# An antibody Fv against a HicB-like antitoxin domain

The binder covers a mostly helical surface, mixing acidic and hydrophobic side chains with adjoining loops, on a HicB-like antitoxin domain-containing protein from Candidatus Curtissbacteria. All structures and binding effects here are computed, not measured in a laboratory.

Target: MLPKISLKDKYKLPDKLKVLIIKSKSGGLTAKLVDYPGCITHAQSMGELIENLNDAVLTYFEVPRNEAVMADFVYAPTQPTLRLKIKPKEKPNIFVPVFPTYSHA

Starting Fv: VH: QVQLQQSGAELVKPGASVKLSCKASGYTSTSYRMNWVRQRPEQGLEWIGWISPASGVTQYNEKFKGKATLTTDTSSSTAYMQLSRLTSEDSAVYFCARSYLLSSFDYWGQGTLVTVSA VL: DIVMTQSPATLSVTPGDRVSLSCRASQSIGSILHWYQQKSHESPRLLIKYVAYHESGIPSRFSGSGSGSDFTLSINSVEPEDVGVYYCQNTVRPPYTFGAGTKLELK

Predicted starting complex, target first:
Amino acid sequence: MLPKISLKDKYKLPDKLKVLIIKSKSGGLTAKLVDYPGCITHAQSMGELIENLNDAVLTYFEVPRNEAVMADFVYAPTQPTLRLKIKPKEKPNIFVPVFPTYSHA
Amino acid sequence: QVQLQQSGAELVKPGASVKLSCKASGYTSTSYRMNWVRQRPEQGLEWIGWISPASGVTQYNEKFKGKATLTTDTSSSTAYMQLSRLTSEDSAVYFCARSYLLSSFDYWGQGTLVTVSA
Amino acid sequence: DIVMTQSPATLSVTPGDRVSLSCRASQSIGSILHWYQQKSHESPRLLIKYVAYHESGIPSRFSGSGSGSDFTLSINSVEPEDVGVYYCQNTVRPPYTFGAGTKLELK
Repeated sequence: MLPKISLKDKYKLPDKLKVLIIKSKSGGLTAKLVDYPGCITHAQSMGELIENLNDAVLTYFEVPRNEAVMADFVYAPTQPTLRLKIKPKEKPNIFVPVFPTYSHA
Repeated sequence: QVQLQQSGAELVKPGASVKLSCKASGYTSTSYRMNWVRQRPEQGLEWIGWISPASGVTQYNEKFKGKATLTTDTSSSTAYMQLSRLTSEDSAVYFCARSYLLSSFDYWGQGTLVTVSA
Repeated sequence: DIVMTQSPATLSVTPGDRVSLSCRASQSIGSILHWYQQKSHESPRLLIKYVAYHESGIPSRFSGSGSGSDFTLSINSVEPEDVGVYYCQNTVRPPYTFGAGTKLELK
């Protein structure tokens, strides 16, 4: 039985994330949320970055760990290729929640 | 360094039960689900279920309800799977695998061979 | 249950070949699709998560594409070390089903 209120609604998590991804000189990646200063994470690959970003969002919005593991969605990129911020005006990458029961556009 | 160390091979008789273990290290085990996967000889991968060490909540593939029981001991960072009323169809390699939310299984244990033989 | 259908069952190749492995879901799974490689006598290894994103340490010759219900893993120049079985998996909702696998072997 699915819960009546999704974790996203309970903790008022964003409908979309605007994510700047910066390649560090050491070879790692840093993701920063445009609209949520201080929500920053690091990874060694784009695949790891997606998971670390989801964890950073849940932490930033103070979702308890025992509830976070029950999340019924994951933030995923809207396009197949993520852009690195090379230029000052580079547009952010868009991530949206993907729910297992329903498709989102 | 993330590691999932599984218990050793089991040789058991039909009708018996066996309890397999998966010890996690190198990460905060209460932040992830622990999944169990069966691979029978010359066959593909079958998801059995997962358990959350943080809450004790489990979810099972309906195919394995009544066969598999998942538990954890958070103090030792160890997940367990008990397999009941074993038959020859249960002879397989059993893997534990870590996952975060709806994500992929990023780290796998080495597998435990269970052989059920008369 | 979401059924994951992989084709071909076996793919015989020569090193240097460009190959494509197909995975089709019986229902839309959006981008919640992952690829694994399993070599003989080893545990599965995560290659690509969320259709197209490499796990750490995965060679760039592997790439993934697709969305919804139709997905492809490509190897742009097969190496002998790529021999093994490749599985796709959905994690949209339980059961988290795998495809039956595509065996990649050398001619």

H: and L: mark the binder's heavy and light chains, each numbered sequentially; unprefixed residues belong to the target. Each step edits the incumbent, the best design so far, and is compared with it.

## The CDR-L3 edge and the helical face

What does L:V92->I do at a CDR-L3 position that only grazes P100? It is predicted to be tolerated, without gain, so the starting design stays. Isoleucine packs against F99 and P100 while H:L102 loses P100, perhaps an even trade.

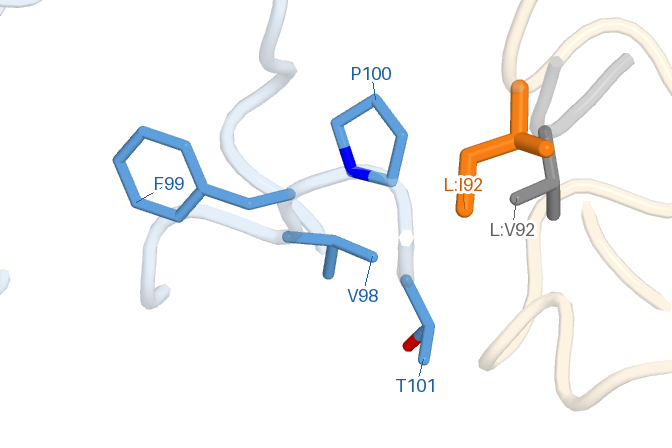
L:V92->I near F99 and P100, with the old side chain gray, the new one orange and target residues blue. Here and below, any dashes link polar atoms that lie close in one sampled model; the discussion ignores those that don't recur across predictions.

Can H:S31->F and H:Y100->K replace a serine hydrogen-bonded to R65 and a tyrosine that packs against and hydrogen-bonds to D55? The pair ranks worse and is dropped. No reliable pose emerges. Lysine could in principle pair with D55, but losing the tyrosine ring or the serine hydroxyl may outweigh that.

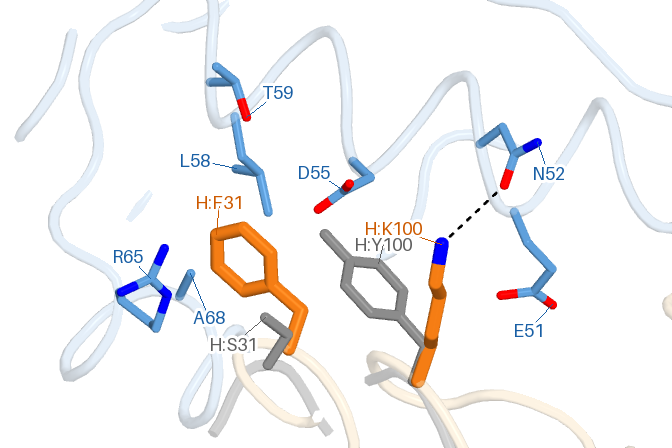
H:S31->F and H:Y100->K with E51, D55 and R65.

How do H:S52->R and L:Y50->F fare, where serine brushes V69 and tyrosine rests on I50 and V74? Together they are expected to hurt, and the incumbent stands. The binder's placement is uncertain, so arginine's bulk and the missing hydroxyl both remain suspects.

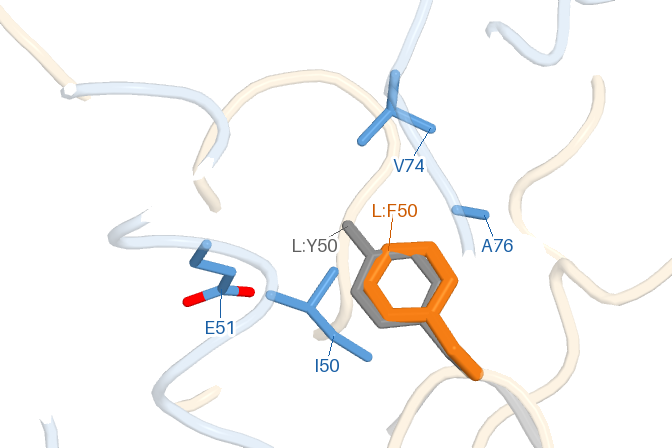
L:Y50->F beside I50 and V74.

## Around D72 and R65

What follows H:L102->N, which removes a CDR-H3 leucine packed against F73 and P100? Predicted affinity is higher, and this becomes the incumbent. Asparagine lies against D72, H:R33 gains a salt bridge to that aspartate, and H:Y100 reaches N54, although H:L101 loses A71. A polar side chain may suit this acidic spot and let its neighbours resettle.

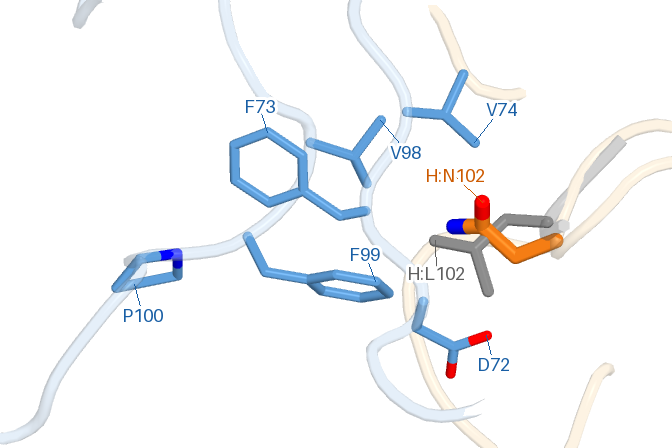
H:L102->N among D72, F73 and P100.

Is there room for H:S31->T and H:S104->V, at serines that respectively hydrogen-bond to R65 and skim E51? The variant scores far below the incumbent and is discarded. It has no dependable pose. Both replacements branch close to the backbone, and either might crowd its loop.

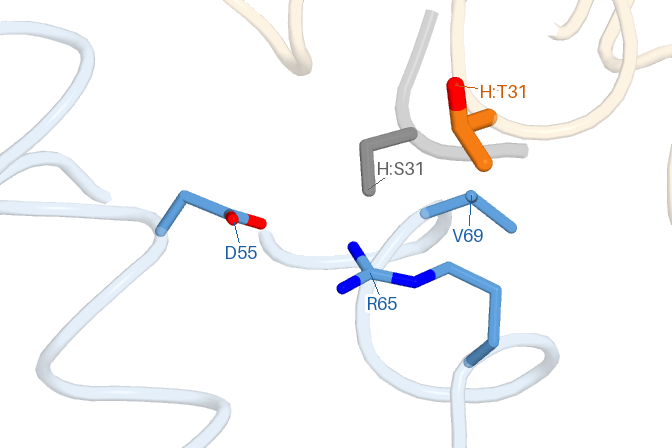
H:S31->T near D55, R65 and V69.

In CDR-L3, what does L:Y96->R make of a hydrogen bond from tyrosine to D72? The edit is predicted to be severely damaging and is not kept. The complex cannot be modelled with confidence, despite the opposite charges. The ring may support the meeting of the two chains, or a second arginine may sit badly near H:R33.

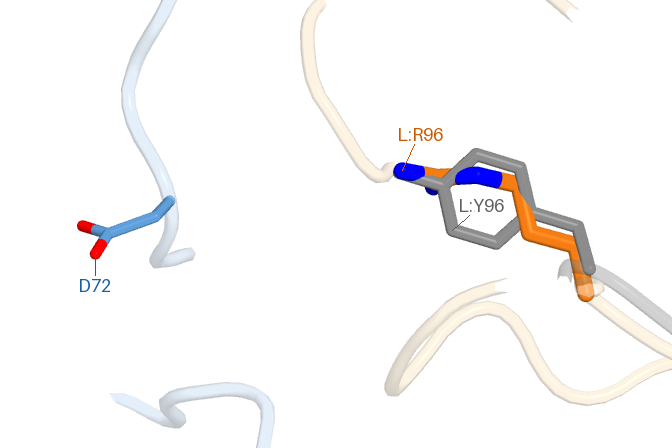
L:Y96->R beside D72.

## N66 and the patch around I50

What happens with H:R33->Y and L:Y53->F together? The arginine packs on V69, hydrogen-bonds to its backbone and pairs with D72; the tyrosine contacts M46, I50, P77 and L82 and hydrogen-bonds to the P80 and L82 backbone. This design ranks far better and takes over as incumbent.

H:Y33 keeps V69 and hydrogen-bonds to both the side chain and backbone of N66. H:S55 also bonds to N66, and H:W50 packs on V69 and M70. L:F53 gives up the hydrogen bonds but retains the hydrophobic patch and adds G47. The N66 network is a plausible source of the gain, though neither edit is tested alone.

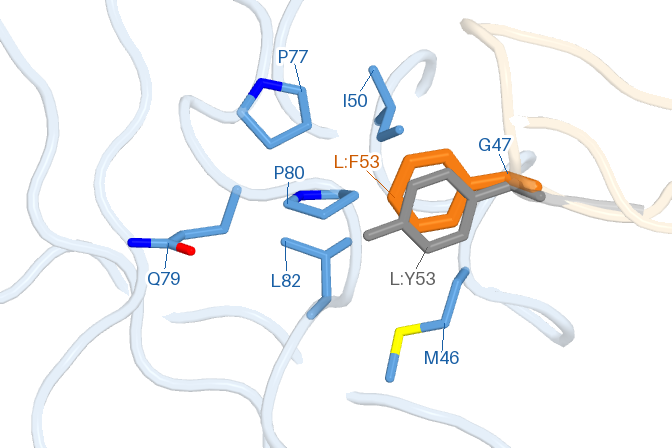
L:Y53->F among M46, G47, I50, P77 and L82.

How does the interface take H:T30->N, at a residue with no lasting target contact, plus H:V57->L, at one resting on N66? Predicted affinity is much lower, so both are left behind. Asparagine still finds no partner and leucine still meets N66, but H:Y33 loses its bond to the N66 backbone. That suggests a disturbed network, although so small a change may not explain the whole drop.

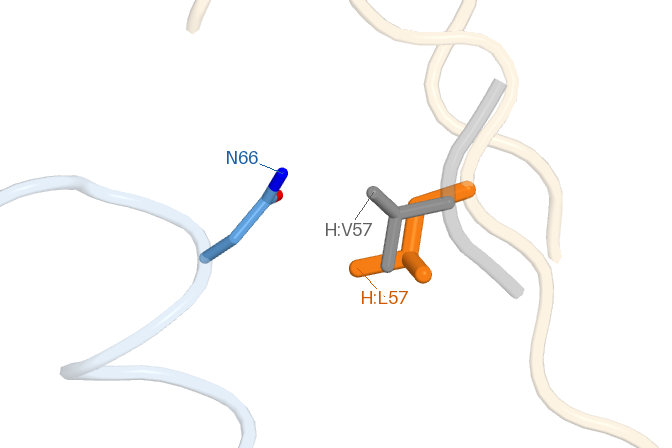
H:V57->L next to N66.

## The acidic helix and its flanks

What is the effect of H:L101->G, given that leucine nestles among N54, D55, L58, R65 and V69? It is expected to hurt badly, and leucine stays. No convincing pose is found. Glycine probably empties a pocket between the helices and loosens CDR-H3.

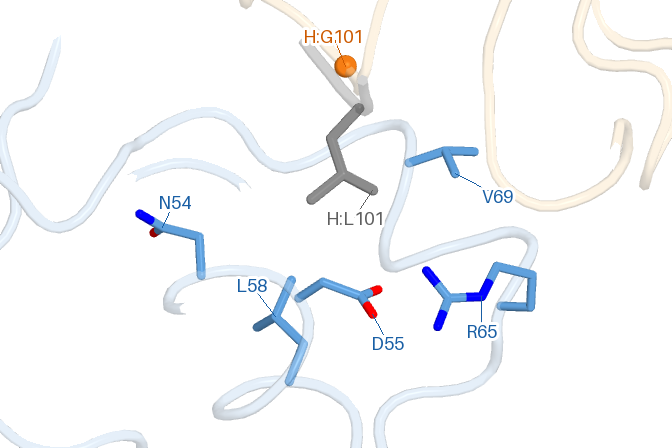
H:L101->G amid N54, D55, L58, R65 and V69.

Next door, how does H:Y100->W compare with a tyrosine that lies on E51 and D55 and hydrogen-bonds to the latter? Tryptophan ranks worse and is set aside. It extends the packing to N54 and L58, but the D55 bond disappears and H:N102 loses a contact with V69. The larger ring may nudge the loop out of its best fit.

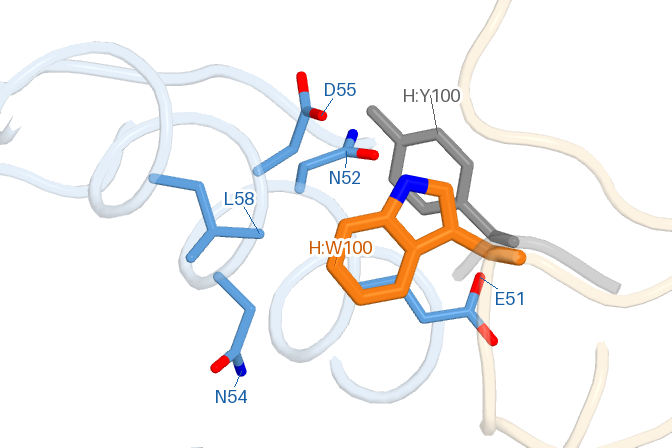
H:Y100->W against E51, N54, D55 and L58.

What of H:S31->Y with L:K49->Q? Serine now hydrogen-bonds to D55 and R65, while the framework lysine packs on G47 and E51 and forms a salt bridge with E51. The combination scores far below the incumbent and goes no further. Its pose is unresolved. Either the lost charge pairing or a bulky ring in the serine's place could be responsible.

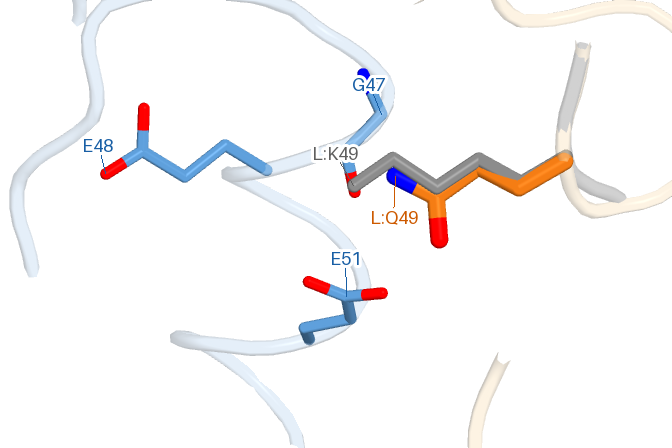
L:K49->Q near G47, E48 and E51, with the variant laid onto the earlier design's pose.

In CDR-L2, how does L:F53->E fare where the ring touches M46, G47, I50, P77 and L82? The prediction is strongly damaging, so phenylalanine remains. No trustworthy pose results, likely because a carboxylate is costly to bury in a hydrophobic patch, especially beside an acidic helix.

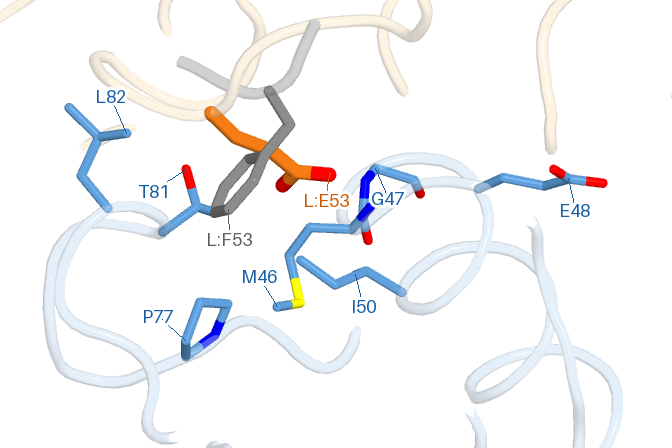
L:F53->E among M46, E48, I50, P77 and L82.

## The stretch from N66 to V74

What does H:W50->E do to a CDR-H2 position that covers V69 and M70? It ranks far worse and is rejected. Glutamate makes no stable target contact and the pose shifts: H:Y33 and H:S55 lose their N66 bonds, and H:Y33 bonds to the V69 backbone instead. The tryptophan seems to position its neighbours as well as bury hydrophobic surface.

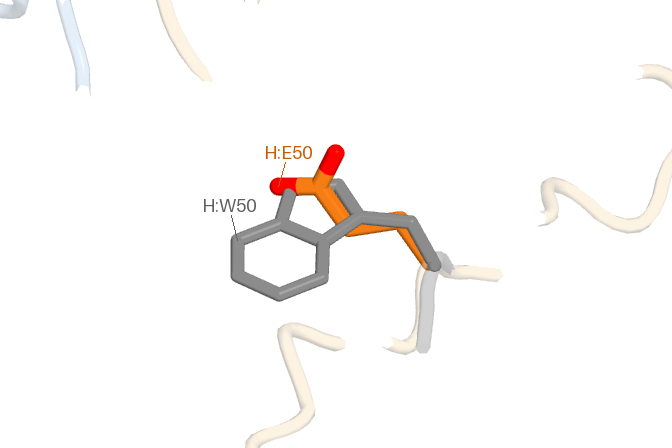
H:W50->E, with the old binder laid onto the new pose and no target residue close enough to draw.

Can H:Y33->L and H:N102->L stand in for two residues that touch V69, the tyrosine also bonding to N66? Predicted affinity is far lower, and the incumbent holds. H:L33 keeps only V69, and H:L102 packs on F73 and V74. H:S55 loses its bond to N66, and H:S31 loses those to D55 and R65. Hydrophobic contact apparently cannot replace this polar network, though the pair also undoes the earlier gain at H:102.

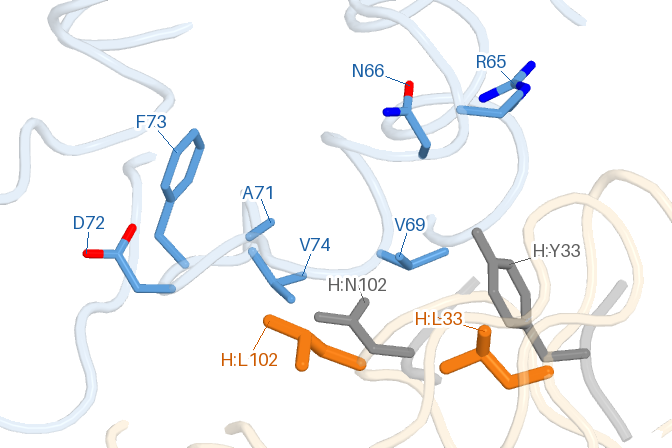
H:Y33->L and H:N102->L along N66, V69, F73 and V74.

Does L:P94->N matter, when this CDR-L3 proline hardly reaches D72? The edit is predicted to be advantageous and joins the incumbent. Asparagine hardly reaches D72 either, but H:Q59 gains a hydrogen bond to the M70 backbone and L:V92 packs on V98, while L:F53 loses P77. The benefit looks indirect, perhaps from releasing proline's hold on the loop backbone.

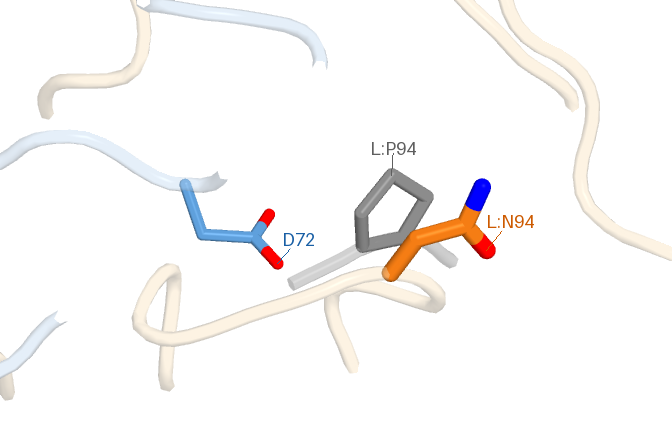
L:P94->N near D72.

## CDR-H3 against E51 and D55

What comes of H:Y100->F, removing the hydroxyl bonded to D55, alongside L:G30->D, where glycine has no persistent target contact? The pair ranks about level and is not adopted. Phenylalanine still packs on E51 and D55, and aspartate stays unengaged. H:N102 loses V69, and L:I32 and L:V92 lose V98. Unless the edits offset each other, ring size and packing seem to matter more at H:100 than the hydrogen bond.

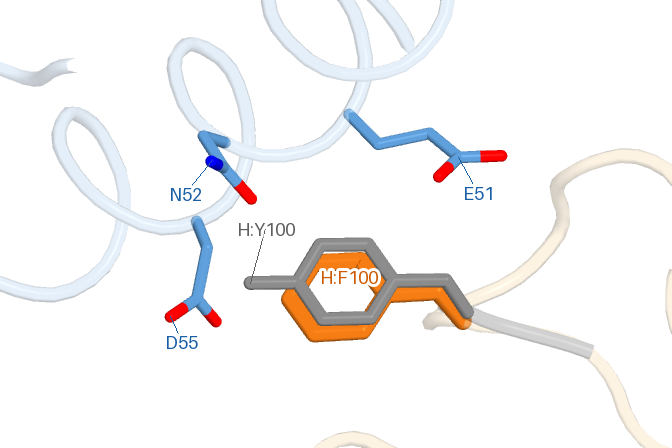
H:Y100->F beside E51, N52 and D55.

How do H:Y100->E and H:S103->L perform, replacing the ring over E51 and D55 and a serine that touches and hydrogen-bonds to E51? They are expected to hurt greatly, and neither is retained. The model cannot settle on a pose. Glutamate would face like charges and leucine cannot supply serine's bond, so both are plausible causes.

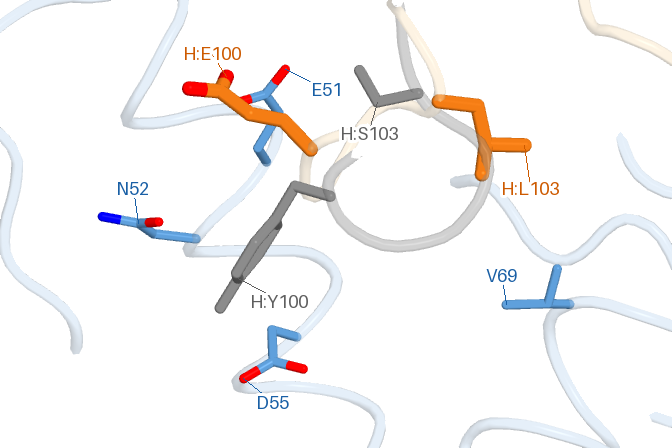
H:Y100->E and H:S103->L near E51 and D55, with the variant laid onto the earlier design's pose.

## The whole interface

The best design carries H:R33->Y, H:L102->N, L:Y53->F and L:P94->N. It ranks far better than the start, and its predicted interface is confident.

Final Fv: VH: QVQLQQSGAELVKPGASVKLSCKASGYTSTSYYMNWVRQRPEQGLEWIGWISPASGVTQYNEKFKGKATLTTDTSSSTAYMQLSRLTSEDSAVYFCARSYLNSSFDYWGQGTLVTVSA VL: DIVMTQSPATLSVTPGDRVSLSCRASQSIGSILHWYQQKSHESPRLLIKYVAFHESGIPSRFSGSGSGSDFTLSINSVEPEDVGVYYCQNTVRNPYTFGAGTKLELK

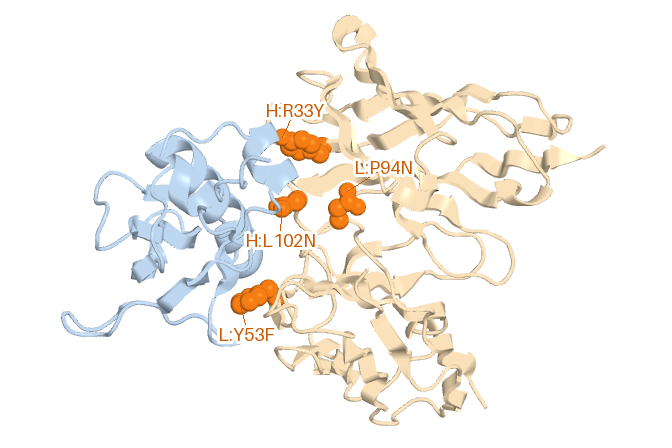
The final complex, target pale blue and binder pale orange, with side chains that differ from the start as orange spheres.

On the acidic helix, the predictions favor a tyrosine-sized ring at H:100 over E51 and D55, with leucine at H:101 filling the space toward L58 and V69. Small hydrogen-bonding side chains at H:31 and H:103 and a positive charge at L:49 complement the surrounding charges, though these positions change only in paired edits.

Around N66, they favor hydrogen bonds from H:Y33 and H:S55, with H:W50 covering V69 and M70. The patch of M46, I50 and L82 calls for an uncharged aromatic at L:53. Near D72, asparagine is preferred to leucine at H:102 and to proline at L:94, and tyrosine to arginine at L:96.

The changes to avoid are acids in place of the interface aromatics, glycine at H:101, tryptophan at H:100 and, more tentatively, added bulk at H:31 or H:57. On this target, extra packing or an opposite charge alone does not ensure higher predicted affinity.